# Antibody Fv design against HxsD

The starting design was an antibody Fv, a pair of heavy and light variable domains, modelled against the bacterial His-Xaa-Ser system protein HxsD.

Target sequence: MLERVISFDPAAYSLETIQRAAYRYIDKFSIGFNVKEASIDCILQFDKEVDDLDGVIQDFRKEVLDQHLRARIAKETESIRHLILAHAFSRTGLV

Starting design: VH: QVQLVQSGAEVKKPGASVKVSCKAFGYGVDSLLIHWVRQAPGQGLEWVGWIALKSGRTNYAQKFQGRVTMTRDTSISTAYMELSRLRSDDTAVYYCARFDPDILAADIWGQGTMVTVSS VL: DIQMTQSPSSVSASVGDRVTIACRASESIVSLLNWYQQRPGKAPQLLIYAASNLHSGVPSRFSGSGSGTDFTLTINSLQPEDFATYYCQQTQSFSTTFGGGTKLEIK

Predicted structure:
Amino acid sequence: MLERVISFDPAAYSLETIQRAAYRYIDKFSIGFNVKEASIDCILQFDKEVDDLDGVIQDFRKEVLDQHLRARIAKETESIRHLILAHAFSRTGLV
Amino acid sequence: QVQLVQSGAEVKKPGASVKVSCKAFGYGVDSLLIHWVRQAPGQGLEWVGWIALKSGRTNYAQKFQGRVTMTRDTSISTAYMELSRLRSDDTAVYYCARFDPDILAADIWGQGTMVTVSS
Amino acid sequence: DIQMTQSPSSVSASVGDRVTIACRASESIVSLLNWYQQRPGKAPQLLIYAASNLHSGVPSRFSGSGSGTDFTLTINSLQPEDFATYYCQQTQSFSTTFGGGTKLEIK
Repeated sequence: MLERVISFDPAAYSLETIQRAAYRYIDKFSIGFNVKEASIDCILQFDKEVDDLDGVIQDFRKEVLDQHLRARIAKETESIRHLILAHAFSRTGLV
Repeated sequence: QVQLVQSGAEVKKPGASVKVSCKAFGYGVDSLLIHWVRQAPGQGLEWVGWIALKSGRTNYAQKFQGRVTMTRDTSISTAYMELSRLRSDDTAVYYCARFDPDILAADIWGQGTMVTVSS
Repeated sequence: DIQMTQSPSSVSASVGDRVTIACRASESIVSLLNWYQQRPGKAPQLLIYAASNLHSGVPSRFSGSGSGTDFTLTINSLQPEDFATYYCQQTQSFSTTFGGGTKLEIK
């Protein structure tokens, strides 16, 4: 079993965002967290040797960023989504 | 959209094994994360473990290490949970549930499988 | 393993009442806590995920709050269909755990 520790700044990334990314890698590694005031430490455990271990870790870091950006975009467009849903309801009839 | 259908009730003697199935229907079911959760009569929910259908990777609760084996058949999108060396306190309803990584919660549950262990 | 403690273990209330159910984690789970409702003889159903987000189709009388180790589920105006057992669940670990449950009974 191989273990690697990587860290994220909790001011930049929420644990929820990191977990969403982590679950997309459930087939590659297991993950544990040590949440501190200034750091979220991710303990990655690989069941067997993985080709390009560093590449998998870099892909995970990219997924954390992608999940963060998705969350930001969803929050910033929330009012537009509410208008779209209101329009869709008006087209489905009198309620 | 996704539906989980479990195998029927089982009656077993102490020391036997039981294997419960959970078949997934719908789109995207070949990559589900399936949790197994049991509930003894009159008791709360107890997590048994999960299996990732795509890879077959598993994670078991410490209490069940060495007695539980989770497998899958990718051709029919079915997860299995096998519990060995059954005891009377293994009598429970066994649920499978889909864990949605977008919300980090089990949002779709099977109907449950009653397993009764009695002499 | 992260231990989840629910209180009270049971509560009696009337239709129209406001009920609060507590869940405490043995270590910080930040906001990675879910609430499930289980009616007698039925599978659990998701109510709230990530401490405070209502799952699709859940009535607005349900709300969740808290972070760190202390969480609450609030039902503002009990309806007859709300008499059920409620479970919290942490998902901070891949080895998830449930609270012991709170049974909500009609007074």

All structures and binding effects were computed, not measured. Numbering is sequential along each chain rather than by an antibody scheme. Binder residues are marked heavy or light, and unmarked residues belong to the target.

The Fv sat along a helical stretch from Leu15 to Asp27 and the adjacent strand. Light CDR1 covered Leu15 and Glu16, while light CDR3 and heavy CDR3 met around Gln19 and Tyr23. Heavy Leu33 and heavy Trp50 lay against Ile26, and heavy Arg57 reached the loop beyond.

## Light CDR3 between helix and strand

Trial 1 made light p.Phe94Leu, replacing a ring that touched Ala22, Tyr23, Ile26, Ser30 and Ile31. The change was a predicted loss for binding. Leucine reached only Tyr23 and Ile31, and was probably too small to fill this site.

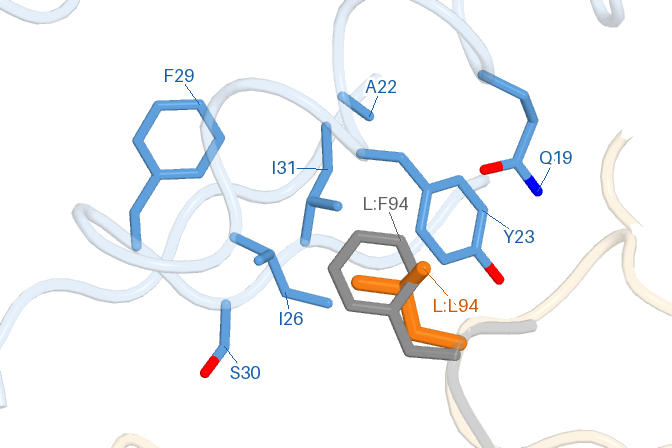
Light p.Phe94Leu beside Tyr23, Ile26 and Ile31, with the old side chain gray, the new one orange and target residues blue. These views use one predicted model apiece and draw its polar contacts as dashes; the text follows the consensus of the predictions, so the two can differ.

Trial 2 combined light p.Val30Gly, p.Thr91Val and p.Phe94Trp. The valine had touched Leu15 and Val35, the threonine backbone had hydrogen-bonded to Gln19, and the phenylalanine had bridged helix and strand. In this variant, the binder's modelled hold was stronger, and it became the running best. Light Gly30 and light Val91 made little contact, but light Trp94 kept the old ring's partners and added a hydrogen bond to Gln19. The indole's broad face and NH donor plausibly helped, although no change was tested alone.

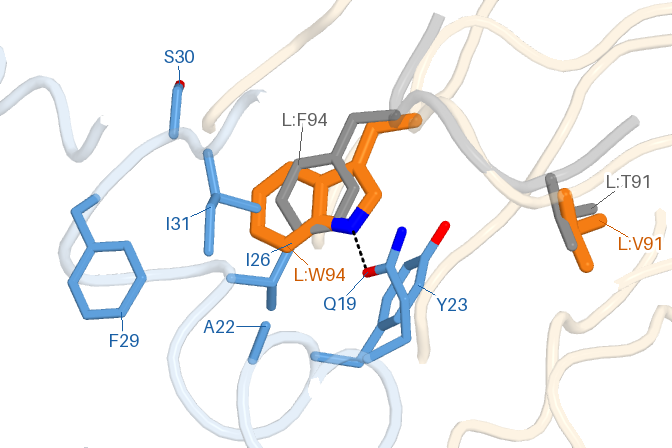
Light p.Phe94Trp and p.Thr91Val with Gln19, Tyr23 and Ile31.

Trial 3 made heavy p.Ala52Asp, heavy p.Pro101Thr and light p.Trp94Phe. The alanine had grazed Ile26 and Asp27, the proline had rested on Tyr23, and the tryptophan had bonded to Gln19. The variant was expected to bind less tightly than the running best. The new heavy residues touched Ile26 and Tyr23 respectively, but phenylalanine could not supply the Gln19 bond, and heavy Ser55 lost a bond to Asp27. These losses, or a negative charge near Asp27, may have contributed.

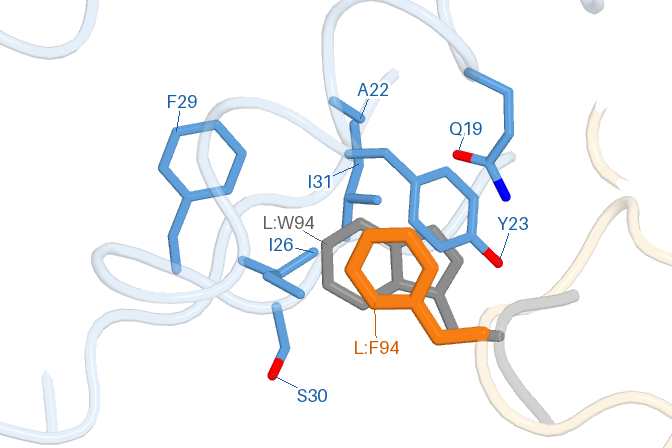
Light p.Trp94Phe with Gln19, Tyr23 and Ile26.

Trial 4 tested light p.Trp94Asp alone, removing the indole that spanned Gln19 to Ile31. With this change, the computed association seemed to deteriorate. Aspartate touched only Tyr23, suggesting that a short, charged side chain suited this largely nonpolar site poorly.

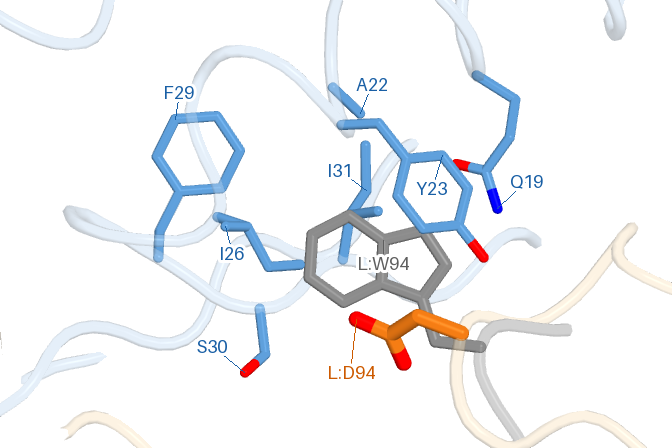
Light p.Trp94Asp with Ala22, Tyr23, Ile26 and Ile31.

## Contacts along the helix and its adjoining loop

Trial 5 brought together heavy p.Pro101Leu, light p.Leu32His and light p.Gln92Met. The proline had contacted Tyr23, the leucine had covered Leu15 and Glu16, and the glutamine backbone had bonded to Gln19. Carrying these changes, the binder was predicted to bind worse than the running best. Heavy Leu101 stayed on Tyr23, and light Met92 kept the backbone bond. Light His32 engaged Glu16 and Arg20 but left Leu15, while light Trp94 lost its Gln19 bond. The new contacts apparently did not make up for those disturbed.

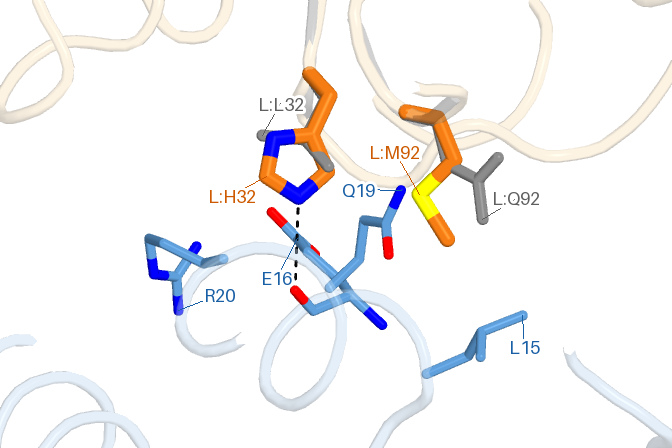
Light p.Gln92Met and p.Leu32His with Leu15, Glu16, Gln19 and Arg20, the old binder laid onto the new pose.

Trial 6 made heavy p.Leu33Asp, p.Arg57Lys and p.Phe99Ser. The leucine and phenylalanine had both pressed on Tyr23, the leucine also on Ile26. The arginine had hydrogen-bonded to Ser30 and the backbones of Ile26 and Phe29, and formed a salt bridge with Asp47. Together the changes were a large predicted loss for binding. No reliable pose emerged, so stripping the nonpolar cover from Tyr23 and removing the arginine both remained possible causes.

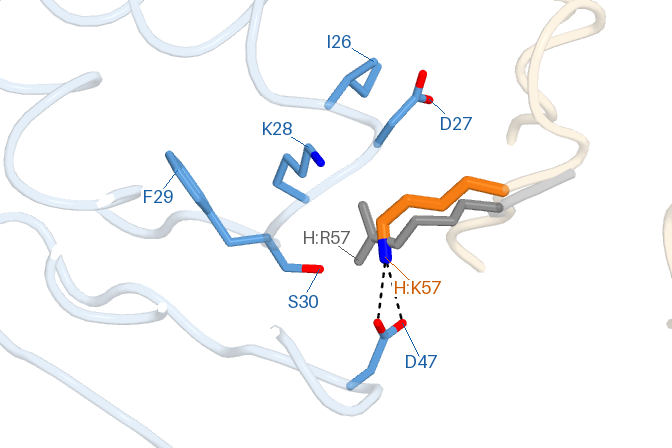
Heavy p.Arg57Lys with Ile26, Phe29, Ser30 and Asp47.

Trial 7 introduced light p.Gln92Thr, where the glutamine backbone had bonded to Gln19. In this variant, the predicted hold on the target was much weaker. Threonine touched Leu15, and both it and light Trp94 lacked the earlier Gln19 bonds, though light Val91 gained one. Branching near the backbone may have shifted the loop, but the contacts only partly explained so large a drop.

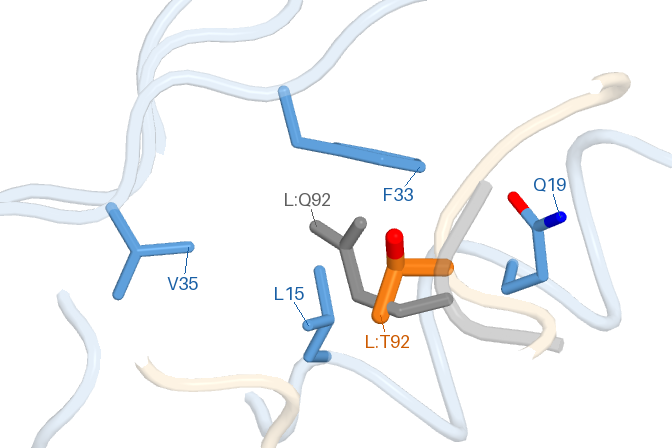
Light p.Gln92Thr with Leu15, Gln19, Phe33 and Val35.

Trial 8 made heavy p.Arg57Glu, reversing the charge of the residue that bonded to Ile26, Phe29, Ser30 and Asp47. The variant was expected to bind far less tightly than the running best, and it could not be placed with confidence. Glutamate cannot donate hydrogen bonds to backbone carbonyls, and was probably also repelled by Asp27 and Asp47.

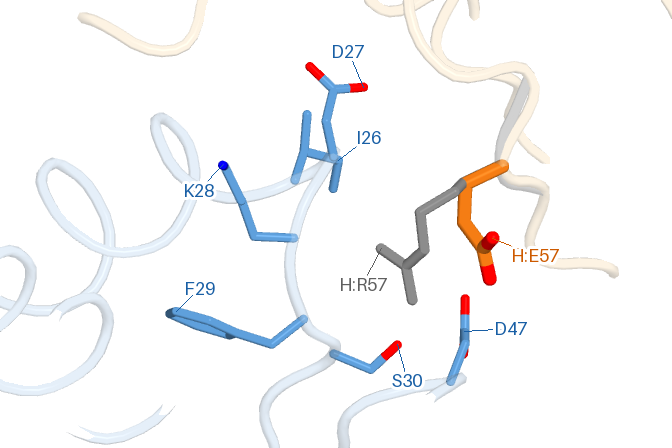
Heavy p.Arg57Glu with Asp27, Phe29 and Asp47, the variant laid onto the earlier design's pose.

## Light CDR1 and the other helix-facing loops

Trial 9 combined heavy p.Lys54Asn, light p.Leu32Ser and light p.Gln92Tyr. The lysine had brushed Asp27, the leucine had lain on Leu15 and Glu16, and the glutamine had bonded to Gln19. With these changes, the modelled association seemed to weaken. The new residues hydrogen-bonded to Asp27, Gln19 and the Phe33 backbone respectively. Losing the leucine's packing and the Gln19 bonds from light positions 92 and 94 may have outweighed those additions.

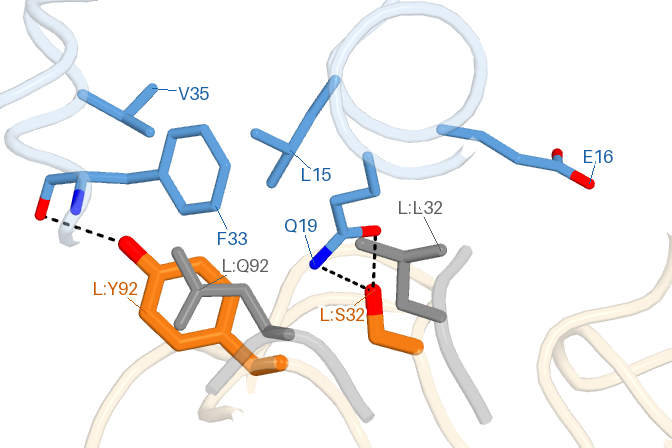
Light p.Gln92Tyr and p.Leu32Ser with Leu15, Gln19 and Phe33.

Trial 10 tested light p.Leu32Arg at that same contact with Leu15 and Glu16. Carrying it, the binder was predicted to bind far worse than the running best. There was no dependable pose to inspect. Although Glu16 offered an opposite charge, a long cationic side chain probably could not replace leucine's nonpolar fit against Leu15.

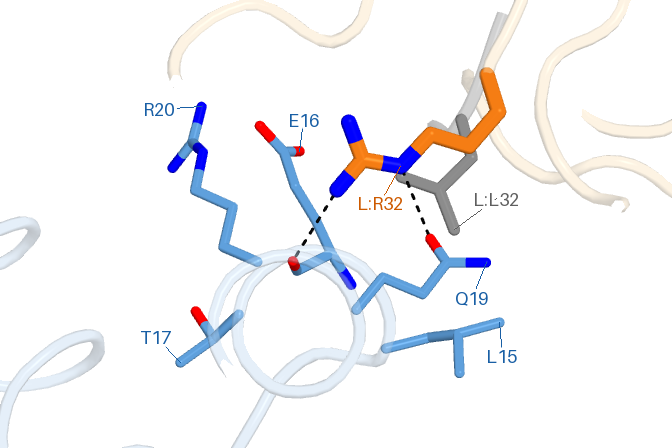
Light p.Leu32Arg with Leu15, Glu16 and Arg20.

Trial 11 made heavy p.Pro101Gln, replacing the proline resting on Tyr23. The change was computed to be roughly binding-neutral and was not carried forward. Glutamine bonded to the Tyr23 backbone and light Val91 also gained a bond to Tyr23, while heavy Leu33 lost contact with it. These effects may have cancelled out.

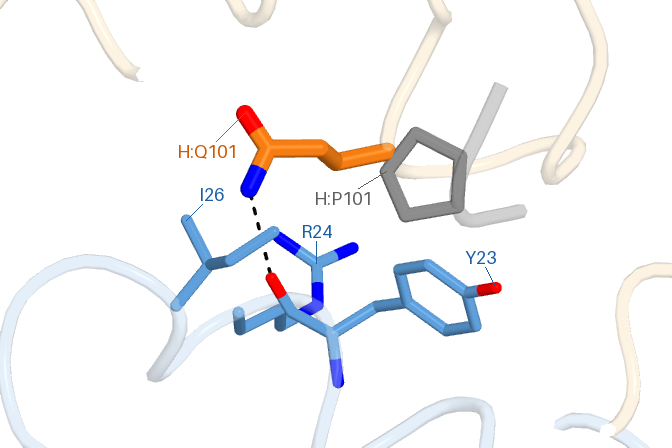
Heavy p.Pro101Gln with Tyr23, Arg24 and Ile26.

Trial 12 joined heavy p.Ser55Met with light p.Leu32Val and p.Ser93Ala. Heavy Ser55 had hydrogen-bonded to Asp27, light Leu32 had covered Leu15 and Glu16, and light Ser93 had skimmed Gln19 and Tyr23. In this variant, the computed hold was much weaker. Alanine gained contacts with Gln19, Ile31 and Phe33, but methionine made no bond to Asp27 and valine missed Leu15. Heavy Phe99 and heavy Leu104 also left Tyr23, so the cost may have been spread across the interface.

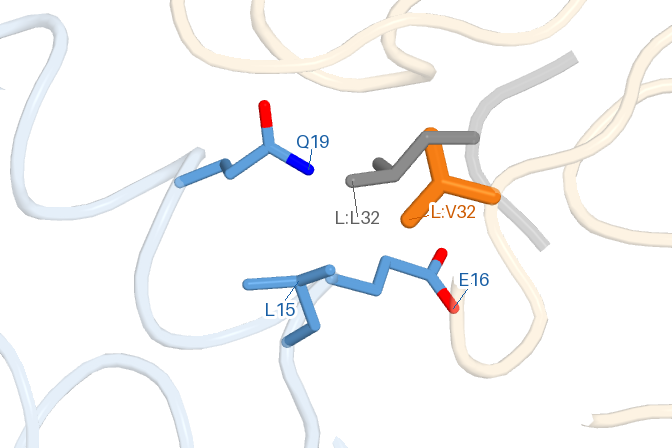
Light p.Leu32Val with Leu15, Glu16 and Gln19.

## Heavy CDR1 and CDR2 around Ile26

Trial 13 made heavy p.Ala52Tyr, where alanine had scarcely reached Ile26 and Asp27. The variant was expected to bind more tightly than the running best, and took its place. Tyrosine lay against both residues, probably filling space that alanine had left empty. Heavy Arg57 shifted its packing from Asp27 to Ile26, light Val91 gained a backbone bond to Gln19, and light Gln92 reached Phe33.

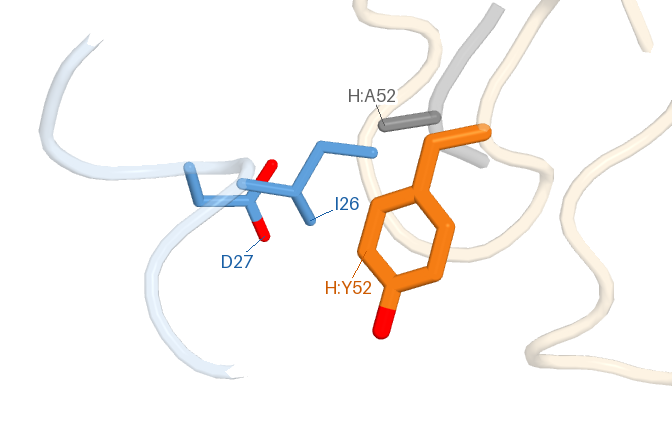
Heavy p.Ala52Tyr with Ile26 and Asp27.

Trial 14 made heavy p.Tyr52Pro, p.Ser55Asn and p.Arg57Lys. The tyrosine had covered Ile26 and Asp27, the serine had bonded to Asp27, and the arginine had bonded to Ile26, Phe29 and Ser30. With these changes, the predicted association seemed to deteriorate sharply. Proline touched only Ile26, asparagine merely rested on Asp27, and lysine formed a salt bridge with Asp47 but none of arginine's hydrogen bonds. Keeping the positive charge was apparently not enough, though the changes could not be judged separately.

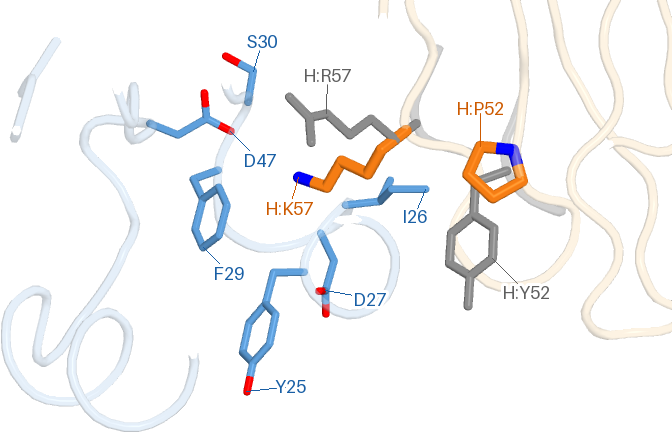
Heavy p.Arg57Lys and p.Tyr52Pro with Ile26, Asp27 and Asp47.

Trial 15 introduced heavy p.Leu33Tyr, where leucine had lain against Tyr23 and Ile26. Carrying it, the binder was modelled to bind worse than the running best. Tyrosine kept both contacts and added a bond to the Tyr23 backbone, so the contacts did not explain the result.

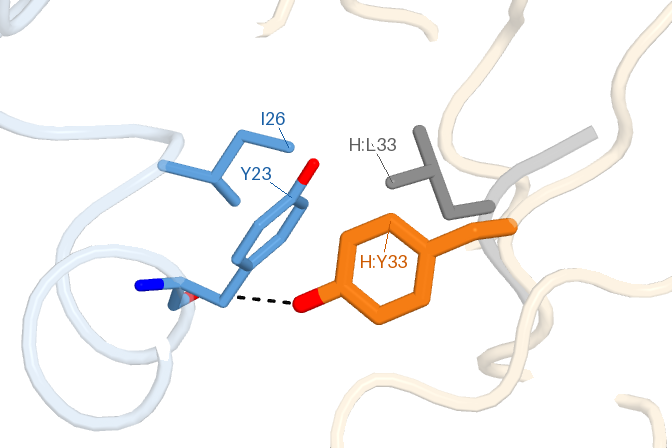
Heavy p.Leu33Tyr with Tyr23 and Ile26.

## The interface as a whole

The best design came from trial 13 and carried light p.Val30Gly, p.Thr91Val and p.Phe94Trp with heavy p.Ala52Tyr. It was predicted to bind far better than the start, with a confidently modelled interface.

Final design: VH: QVQLVQSGAEVKKPGASVKVSCKAFGYGVDSLLIHWVRQAPGQGLEWVGWIYLKSGRTNYAQKFQGRVTMTRDTSISTAYMELSRLRSDDTAVYYCARFDPDILAADIWGQGTMVTVSS VL: DIQMTQSPSSVSASVGDRVTIACRASESIGSLLNWYQQRPGKAPQLLIYAASNLHSGVPSRFSGSGSGTDFTLTINSLQPEDFATYYCQQVQSWSTTFGGGTKLEIK

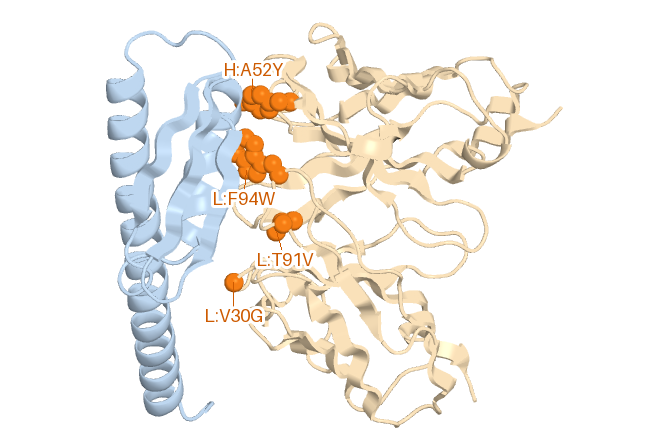
The final complex, with the target pale blue, the binder pale orange and side chains that differ from the start as orange spheres.

The predictions favored large aromatic side chains at two sites: light position 94 between helix and strand, where tryptophan also bonded to Gln19, and heavy position 52, where tyrosine covered Ile26 and Asp27. They favored leucine at light position 32 against Leu15, and at heavy position 33 against Tyr23 and Ile26, within a nonpolar cover that included heavy Trp50, heavy Phe99 and heavy Leu104. The preferred polar anchors were heavy Arg57 on the target backbone and light Gln92 at Gln19, with heavy Ser55 retained at Asp27. Heavy position 101 tolerated glutamine.

The predictions disfavored smaller or acidic residues at light position 94, arginine at light position 32, threonine at light position 92, tyrosine at heavy position 33 and a negative charge at heavy position 57. New hydrogen bonds brought no predicted gain where established packing was given up along with the original anchors.